# Substitutions in a nanobody against a Clostridiales carbohydrate-binding domain protein

The starting design is a 114-residue nanobody (VHH) docked against a carbohydrate-binding domain-containing protein from a Clostridiales bacterium. Every structure and every effect on binding described here comes from computational prediction rather than measurement.

Target sequence: MEYSSFVFSNSPKWACVPSAIIEHWHWEGDKPFRPFSFAQLCGVYGKGLFVRLWSFEENPRCVCTKRDDPVYQDSCLELFLQLVPGNTAYINIEMNCKGVYLSQFGKKRMNRVFLKDCCKLEPVVYAFELEEDGGTAWGIELFLSEDLVSEIYGMEYTLQPCTFKGNFYKCGDKTPRAHYGAYFPVGSAALGFHNPSKFGSISLK

Starting nanobody: QVQLVESGGGLVQVGGSLRLSCVVSGSTFSDKTVGWYRQAPGKRREMVADITSTGTRIYAGSVKGRFTISRDNAKKTSYLQMNNVKPEDTGVYYCRLDDPEDYWGQGTQVTVSS

Numbering runs sequentially along each chain and follows no antibody scheme.

The nanobody sits on two patches. Its CDR2 and the adjoining framework lie along a target strand running from Ala127 to Glu132, with main-chain hydrogen bonds from binder Arg57, Tyr59 and Gly61 to target Glu131, Glu129 and Ala127, respectively. Binder Thr56 and Ile58 rest against the strand's side chains, while Arg57 and Lys64 form salt bridges with its glutamates.

CDR3 meets a target loop containing Ser11, Pro12 and Lys13. Binder Asp98 and Asp102 pair with Lys13, and binder Arg96 and Asp102 hydrogen-bond to Ser11, which leaves the positive Arg96 close to the like-charged Lys13. This design is our first lead.

## Step 1: R57K

In CDR2, binder Arg57 holds target Glu131 through both a main-chain hydrogen bond and a salt bridge. With R57K, the modelled complex is likely no different in strength, so the lead stays.

Lysine keeps the main-chain bond but loses the salt bridge. That particular ion pair seems dispensable, at least while a long, positive side chain remains beside the acidic strand.

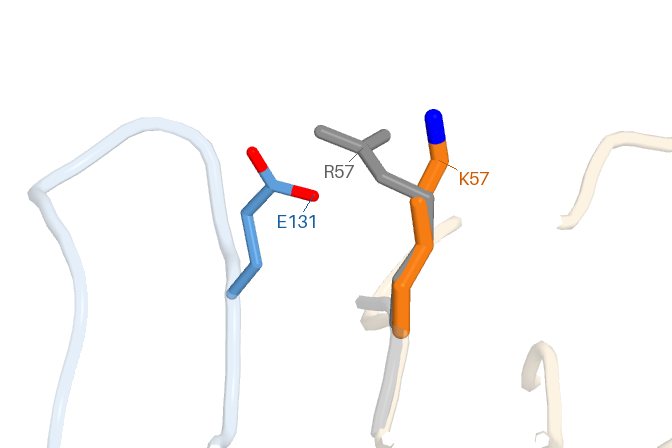
R57K beside target Glu131, with the old side chain in gray, the new one in orange and target residues in blue. The close-ups each come from a single predicted structure, whose polar contacts are dashed; only those that persist from model to model count as bonds in the text.

## Step 2: D98Q

D98Q removes the charge from binder Asp98, which forms a salt bridge from CDR3 to target Lys13. Predicted binding is probably indistinguishable from that of the current lead, and the substitution is not kept.

Gln98 only grazes target Pro12. Binder Asp102 is still available to pair with Lys13, which may be why the loss costs so little.

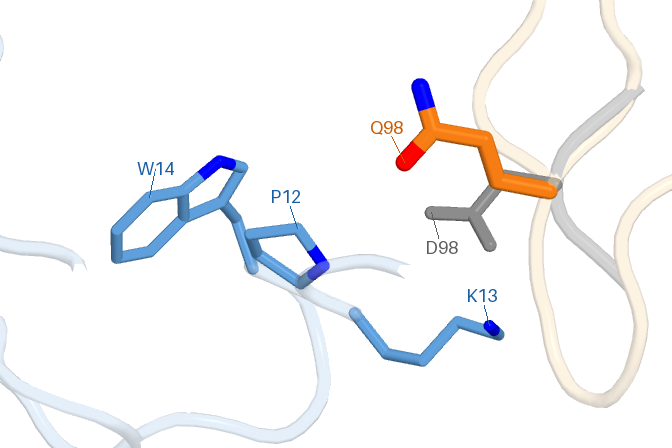
D98Q with target Pro12, Lys13 and Trp14.

## Step 3: R57N and D102R

This pair changes both patches, replacing binder Arg57, the partner of target Glu131, and binder Asp102, which engages target Ser11 and Lys13. The variant is predicted to underperform the current lead by a wide margin and is dropped.

No reliable pose emerges, so there are no new contacts to read. An arginine at 102 could repel Lys13, and asparagine takes both length and charge from 57, but this step cannot separate those effects.

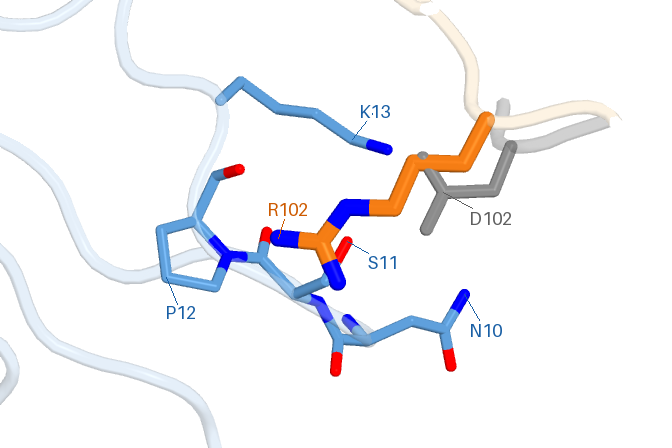
D102R near target Ser11, Pro12 and Lys13, with the variant laid onto the earlier design's pose.

## Step 4: T56N and I58M

In CDR2, binder Thr56 lies against target Leu130 and Glu132 and hydrogen-bonds to the latter, while binder Ile58 nestles against target Phe128 and Leu130. As a result of T56N and I58M, computed affinity falls sharply, and the lead is unchanged.

The binder can no longer be placed with confidence. Flexible methionine may fit the hydrophobic patch less well than branched isoleucine, or asparagine may cover Leu130 poorly. Either or both could be responsible.

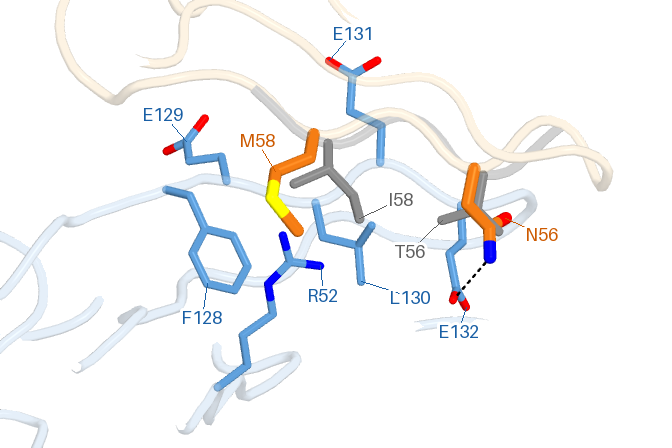
T56N and I58M along the target strand from Phe128 to Glu132.

## Step 5: T56D and I58T

The same binder residues, Thr56 and Ile58, which flank target Leu130, now become aspartate and threonine. Following these substitutions, predicted binding is greatly reduced, and neither is kept.

Again the pose is uncertain. Aspartate would bring a negative charge up to target Glu132, and threonine would offer less nonpolar surface to target Phe128 and Leu130. Both are plausible liabilities, though neither is tested alone.

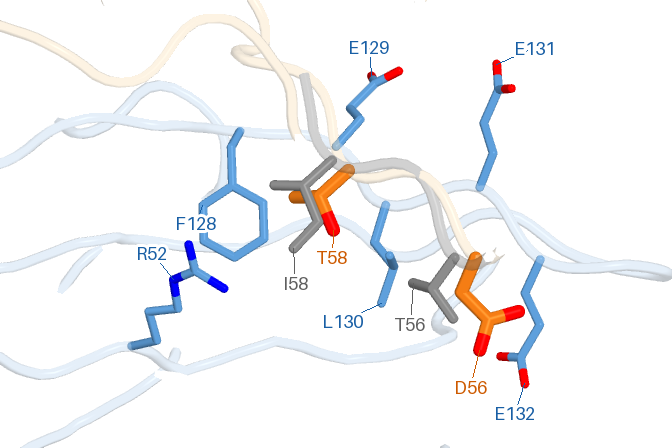
T56D and I58T beside target Phe128, Leu130 and Glu132.

## Step 6: D102Q

Here binder Asp102, with its hydrogen bond to target Ser11 and salt bridge to target Lys13, is the only residue changed. The modelled effect of D102Q on binding is detrimental, so the aspartate stays.

Gln102 still hydrogen-bonds to Ser11, and the backbone of binder Pro100 gains a hydrogen bond to Lys13, but the salt bridge is gone. Since glutamine is tolerated at 98, the charge at 102 appears to be the more important one.

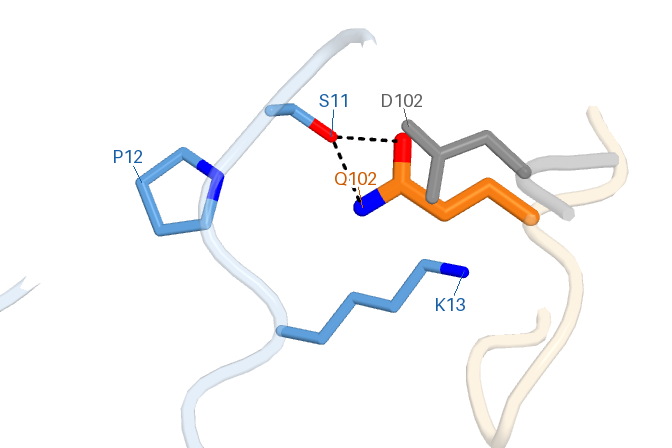
D102Q with target Ser11, Pro12 and Lys13.

## Step 7: R57N

R57N now comes alone, replacing the binder arginine that grips target Glu131 by main chain and side chain. The resulting complex is predicted to be far looser than with the current lead, and the variant is set aside.

It has no dependable pose. Lysine is tolerated here without a salt bridge, so the likely requirement is length, positive charge or both. R57N could also account for the result of step 3 by itself, leaving the effect of D102R unknown.

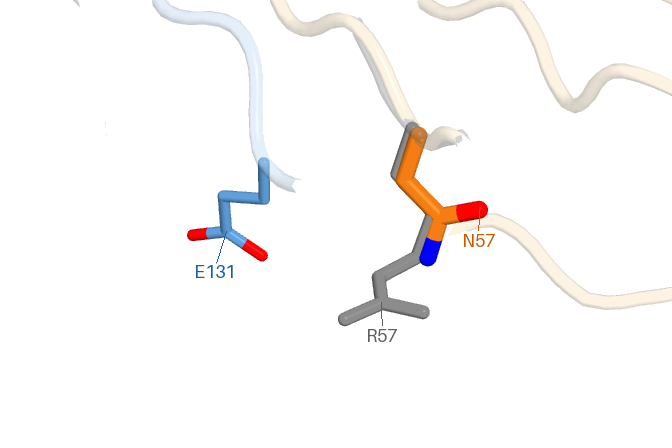
R57N beside target Glu131.

## Step 8: T56R and P100T

Binder Thr56 contacts target Leu130 and Glu132, whereas binder Pro100 in CDR3 only brushes target Lys13. With T56R and P100T, the modelled complex is probably tighter, and this variant becomes the current lead.

Arg56 preserves the packing and forms a salt bridge with Glu132 where threonine had a hydrogen bond. Arginine suits such a spot, with an aliphatic stem for the leucine and a charged tip for the glutamate. Thr100 remains marginal to the interface. The contacts point toward position 56, although removing a proline could also alter CDR3, and the two are not separated.

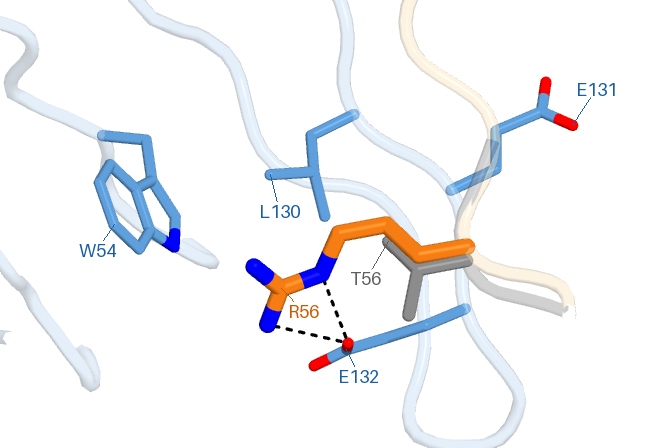
T56R with target Trp54, Leu130, Glu131 and Glu132.

## Step 9: R57K and D98E

Two conservative substitutions replace binder Arg57 and Asp98, the salt-bridge partners of target Glu131 and Lys13, respectively. Together they are predicted to outperform the current lead, and both are carried forward.

Lys57 again keeps just the main-chain bond. Glu98, longer by a methylene, lies against Lys13 and reaches a hydrogen bond to the backbone of target Ala15. The earlier neutral result for R57K hints that this extra reach matters, but that comparison predates Arg56 and D98E is never tried alone.

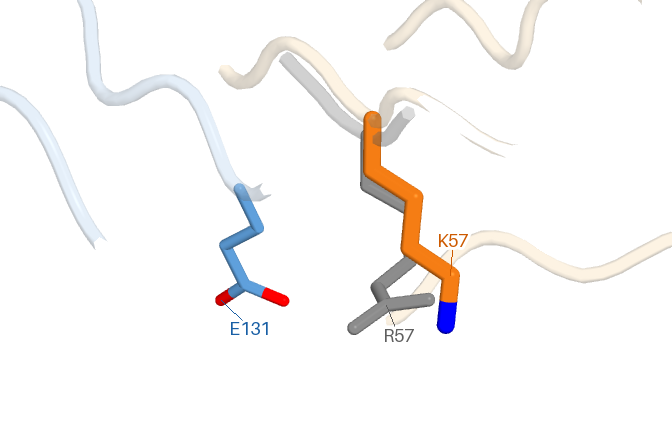
R57K beside target Glu131.

## Step 10: T52Y

Binder Thr52, in CDR2, has no persistent contact with the target. As a result of T52Y, predicted affinity increases, and the variant takes over as the current lead.

Tyr52 packs against target Ala15, in a helical stretch just beyond the Lys13 loop. The ring probably spans a gap that threonine is too short to fill. Nearby, binder Lys57 now leans on target Glu131 while binder Tyr59 loses its packing there, so a small rearrangement may contribute too.

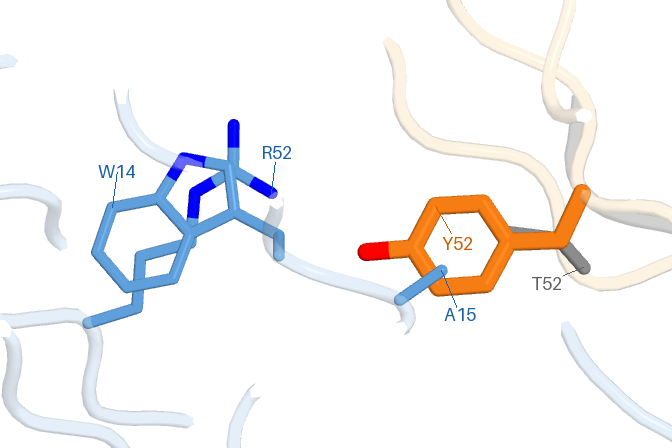
T52Y with Trp14, Ala15 and Arg52 of the target.

## Step 11: E98Y and D102Y

Tyrosines replace binder Glu98, which rests on target Lys13, and binder Asp102, which bonds to target Ser11 and Lys13. Following these substitutions, computed binding is much weaker, and the lead stands.

No convincing pose is found. Both acids near Lys13 have gone, and the bulky rings may crowd the loop. The result agrees with the cost of neutralizing Asp102, but the share due to each tyrosine is unknown.

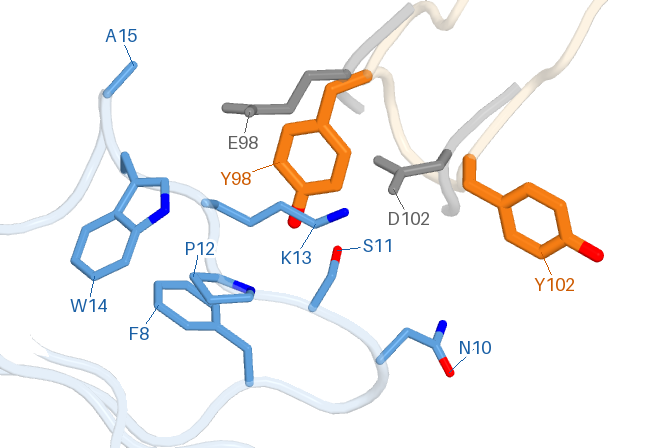
E98Y and D102Y near target Ser11, Lys13 and Ala15, with the variant laid onto the earlier design's pose.

## Step 12: Y59R

In the current lead, binder Tyr59 contributes a main-chain hydrogen bond to target Glu129. The predicted effect of Y59R on binding is neutral, and tyrosine is retained.

Arg59 keeps that bond and adds salt bridges to target Glu129 and Glu131. These may gain little because exposed charges are already well solvated, and because binder Lys57 and Lys64 already sit by those glutamates.

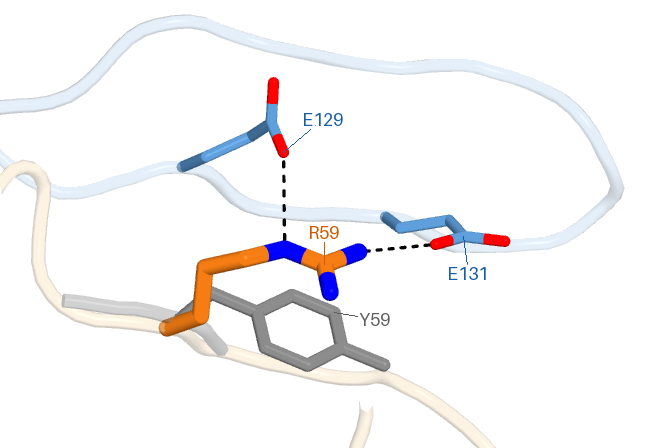
Y59R with target Glu129 and Glu131.

## Step 13: R56F and K57S

Binder Arg56 covers target Leu130 and pairs with Glu132, and binder Lys57 packs and bonds against target Glu131. The complex bearing R56F and K57S is likely far looser in the model, so both basic residues stay.

The nanobody adopts a different pose. Phe56 lands among target Phe50, Val124, Tyr126, Glu141 and Phe143, with Ser57 just skimming Val124. Losing both long, positive side chains probably undermines the hold on the acidic strand, and the new contacts do not compensate.

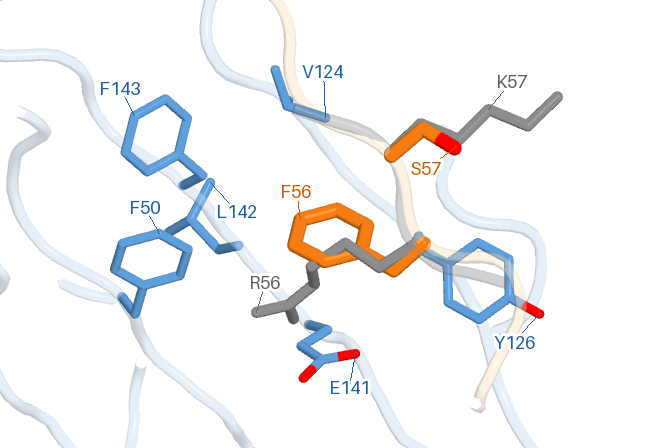
R56F and K57S near target Phe50, Val124, Tyr126 and Phe143, with the old binder laid onto the new pose.

## Step 14: Y59N and E101Y

Binder Tyr59 bonds to target Glu129 through its main chain, while binder Glu101 in CDR3 makes no lasting target contact. With Y59N and E101Y, predicted binding is probably indistinguishable from the current lead's, and neither is adopted.

Asn59 preserves the main-chain bond and adds another hydrogen bond to Glu129. Tyr101 grazes target Asn10 and Lys13, and binder Lys57 loses its packing on target Glu131. As with arginine, position 59 seems to work mainly through its backbone.

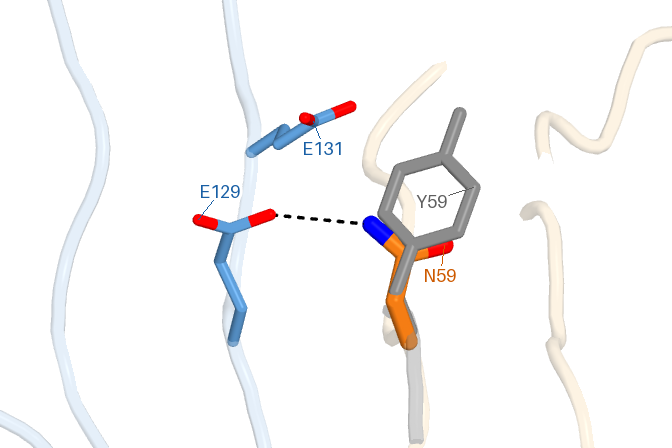
Y59N with target Glu129 and Glu131.

## Step 15: E101Y

E101Y is now made alone, at a binder position with no steady partner on the target. The variant is predicted to match the current lead, which stays in place.

The ring makes only glancing contact with target Asn10, probably burying too little surface to matter. Binder Lys57 again loses its packing on target Glu131 with no evident penalty.

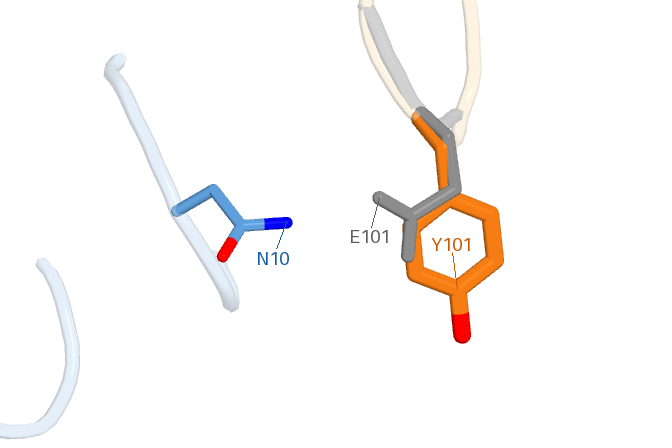
E101Y near target Asn10.

## Step 16: G55W

Binder Gly55, in CDR2, makes only a faint contact with target Glu131. With G55W, computed affinity holds, and glycine is kept.

Tryptophan touches Glu131 just as lightly, and binder Lys57 no longer packs there. The large ring presumably points toward solvent, where it neither clashes nor helps.

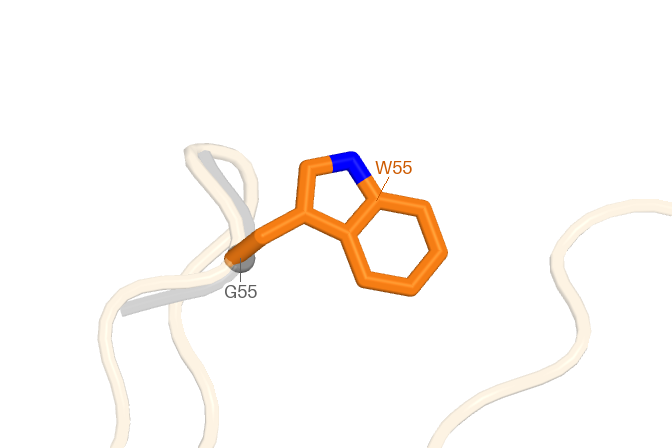
G55W, with no target residue close enough to be drawn.

## Step 17: Y52I and Y59V

Branched aliphatic residues replace binder Tyr52, which sits on target Ala15, and binder Tyr59, the main-chain partner of target Glu129. Following Y52I and Y59V, predicted binding is greatly reduced, and the variant is dropped.

Ile52 has no steady contact with the target, Val59 keeps the main-chain bond, and binder Lys57 loses its packing on target Glu131. Given step 10 and the tolerance seen at 59, the lost Ala15 contact is the likelier cause, although a cost from valine cannot be excluded.

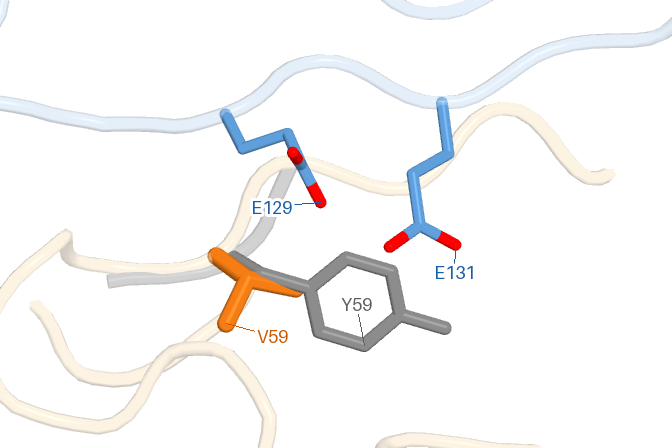
Y59V with target Glu129 and Glu131.

## The final design and what this target wants

The best design is the lead from step 10, carrying T52Y, T56R, R57K, D98E and P100T. It is predicted to bind far better than the starting nanobody, with a confidently modelled interface.

Final nanobody: QVQLVESGGGLVQVGGSLRLSCVVSGSTFSDKTVGWYRQAPGKRREMVADIYSTGRKIYAGSVKGRFTISRDNAKKTSYLQMNNVKPEDTGVYYCRLEDTEDYWGQGTQVTVSS

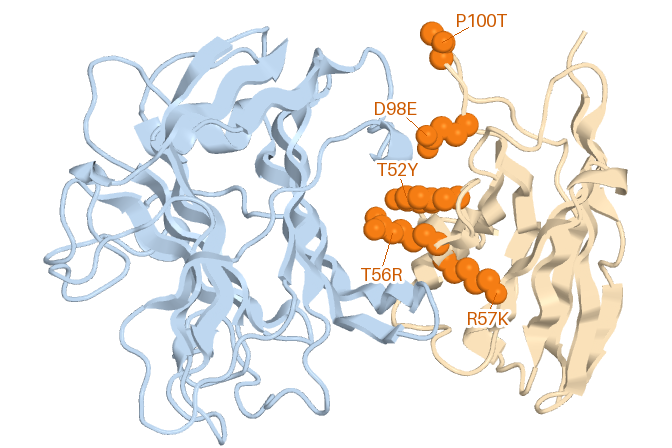
The final complex, with the target in pale blue, the binder in pale orange and side chains that differ from the start as orange spheres.

Along the target's Ala127 to Glu132 strand, the predictions favor main-chain pairing through binder positions 57, 59 and 61, supported by long, basic side chains. Arginine at 56 suits target Leu130 and Glu132, and either lysine or arginine serves at 57. Isoleucine at 58 covers target Phe128 and Leu130 and is best left alone, though it was only changed together with 56. Framework Lys64 rests on target Glu129 and is untested.

Around the target's Lys13 loop, the predictions favor aspartate at binder 102 to engage Ser11 and Lys13, and tyrosine at 52 to reach Ala15. Glutamate at 98 packs on Lys13, although charge there seems less critical. In the final model the backbone of binder Asp99 also bonds to Lys13, while binder Arg96 remains an unexplored like-charge neighbor.

The predictions argue against asparagine at 57, removing the charge at 102, and stripping both basic residues from 56 and 57. More tentatively, they discourage an acid at 56 or a smaller side chain at 52 or 58. Extra polar contacts at 59 and aromatic bulk at 55 or 101 are tolerated but bring no predicted gain.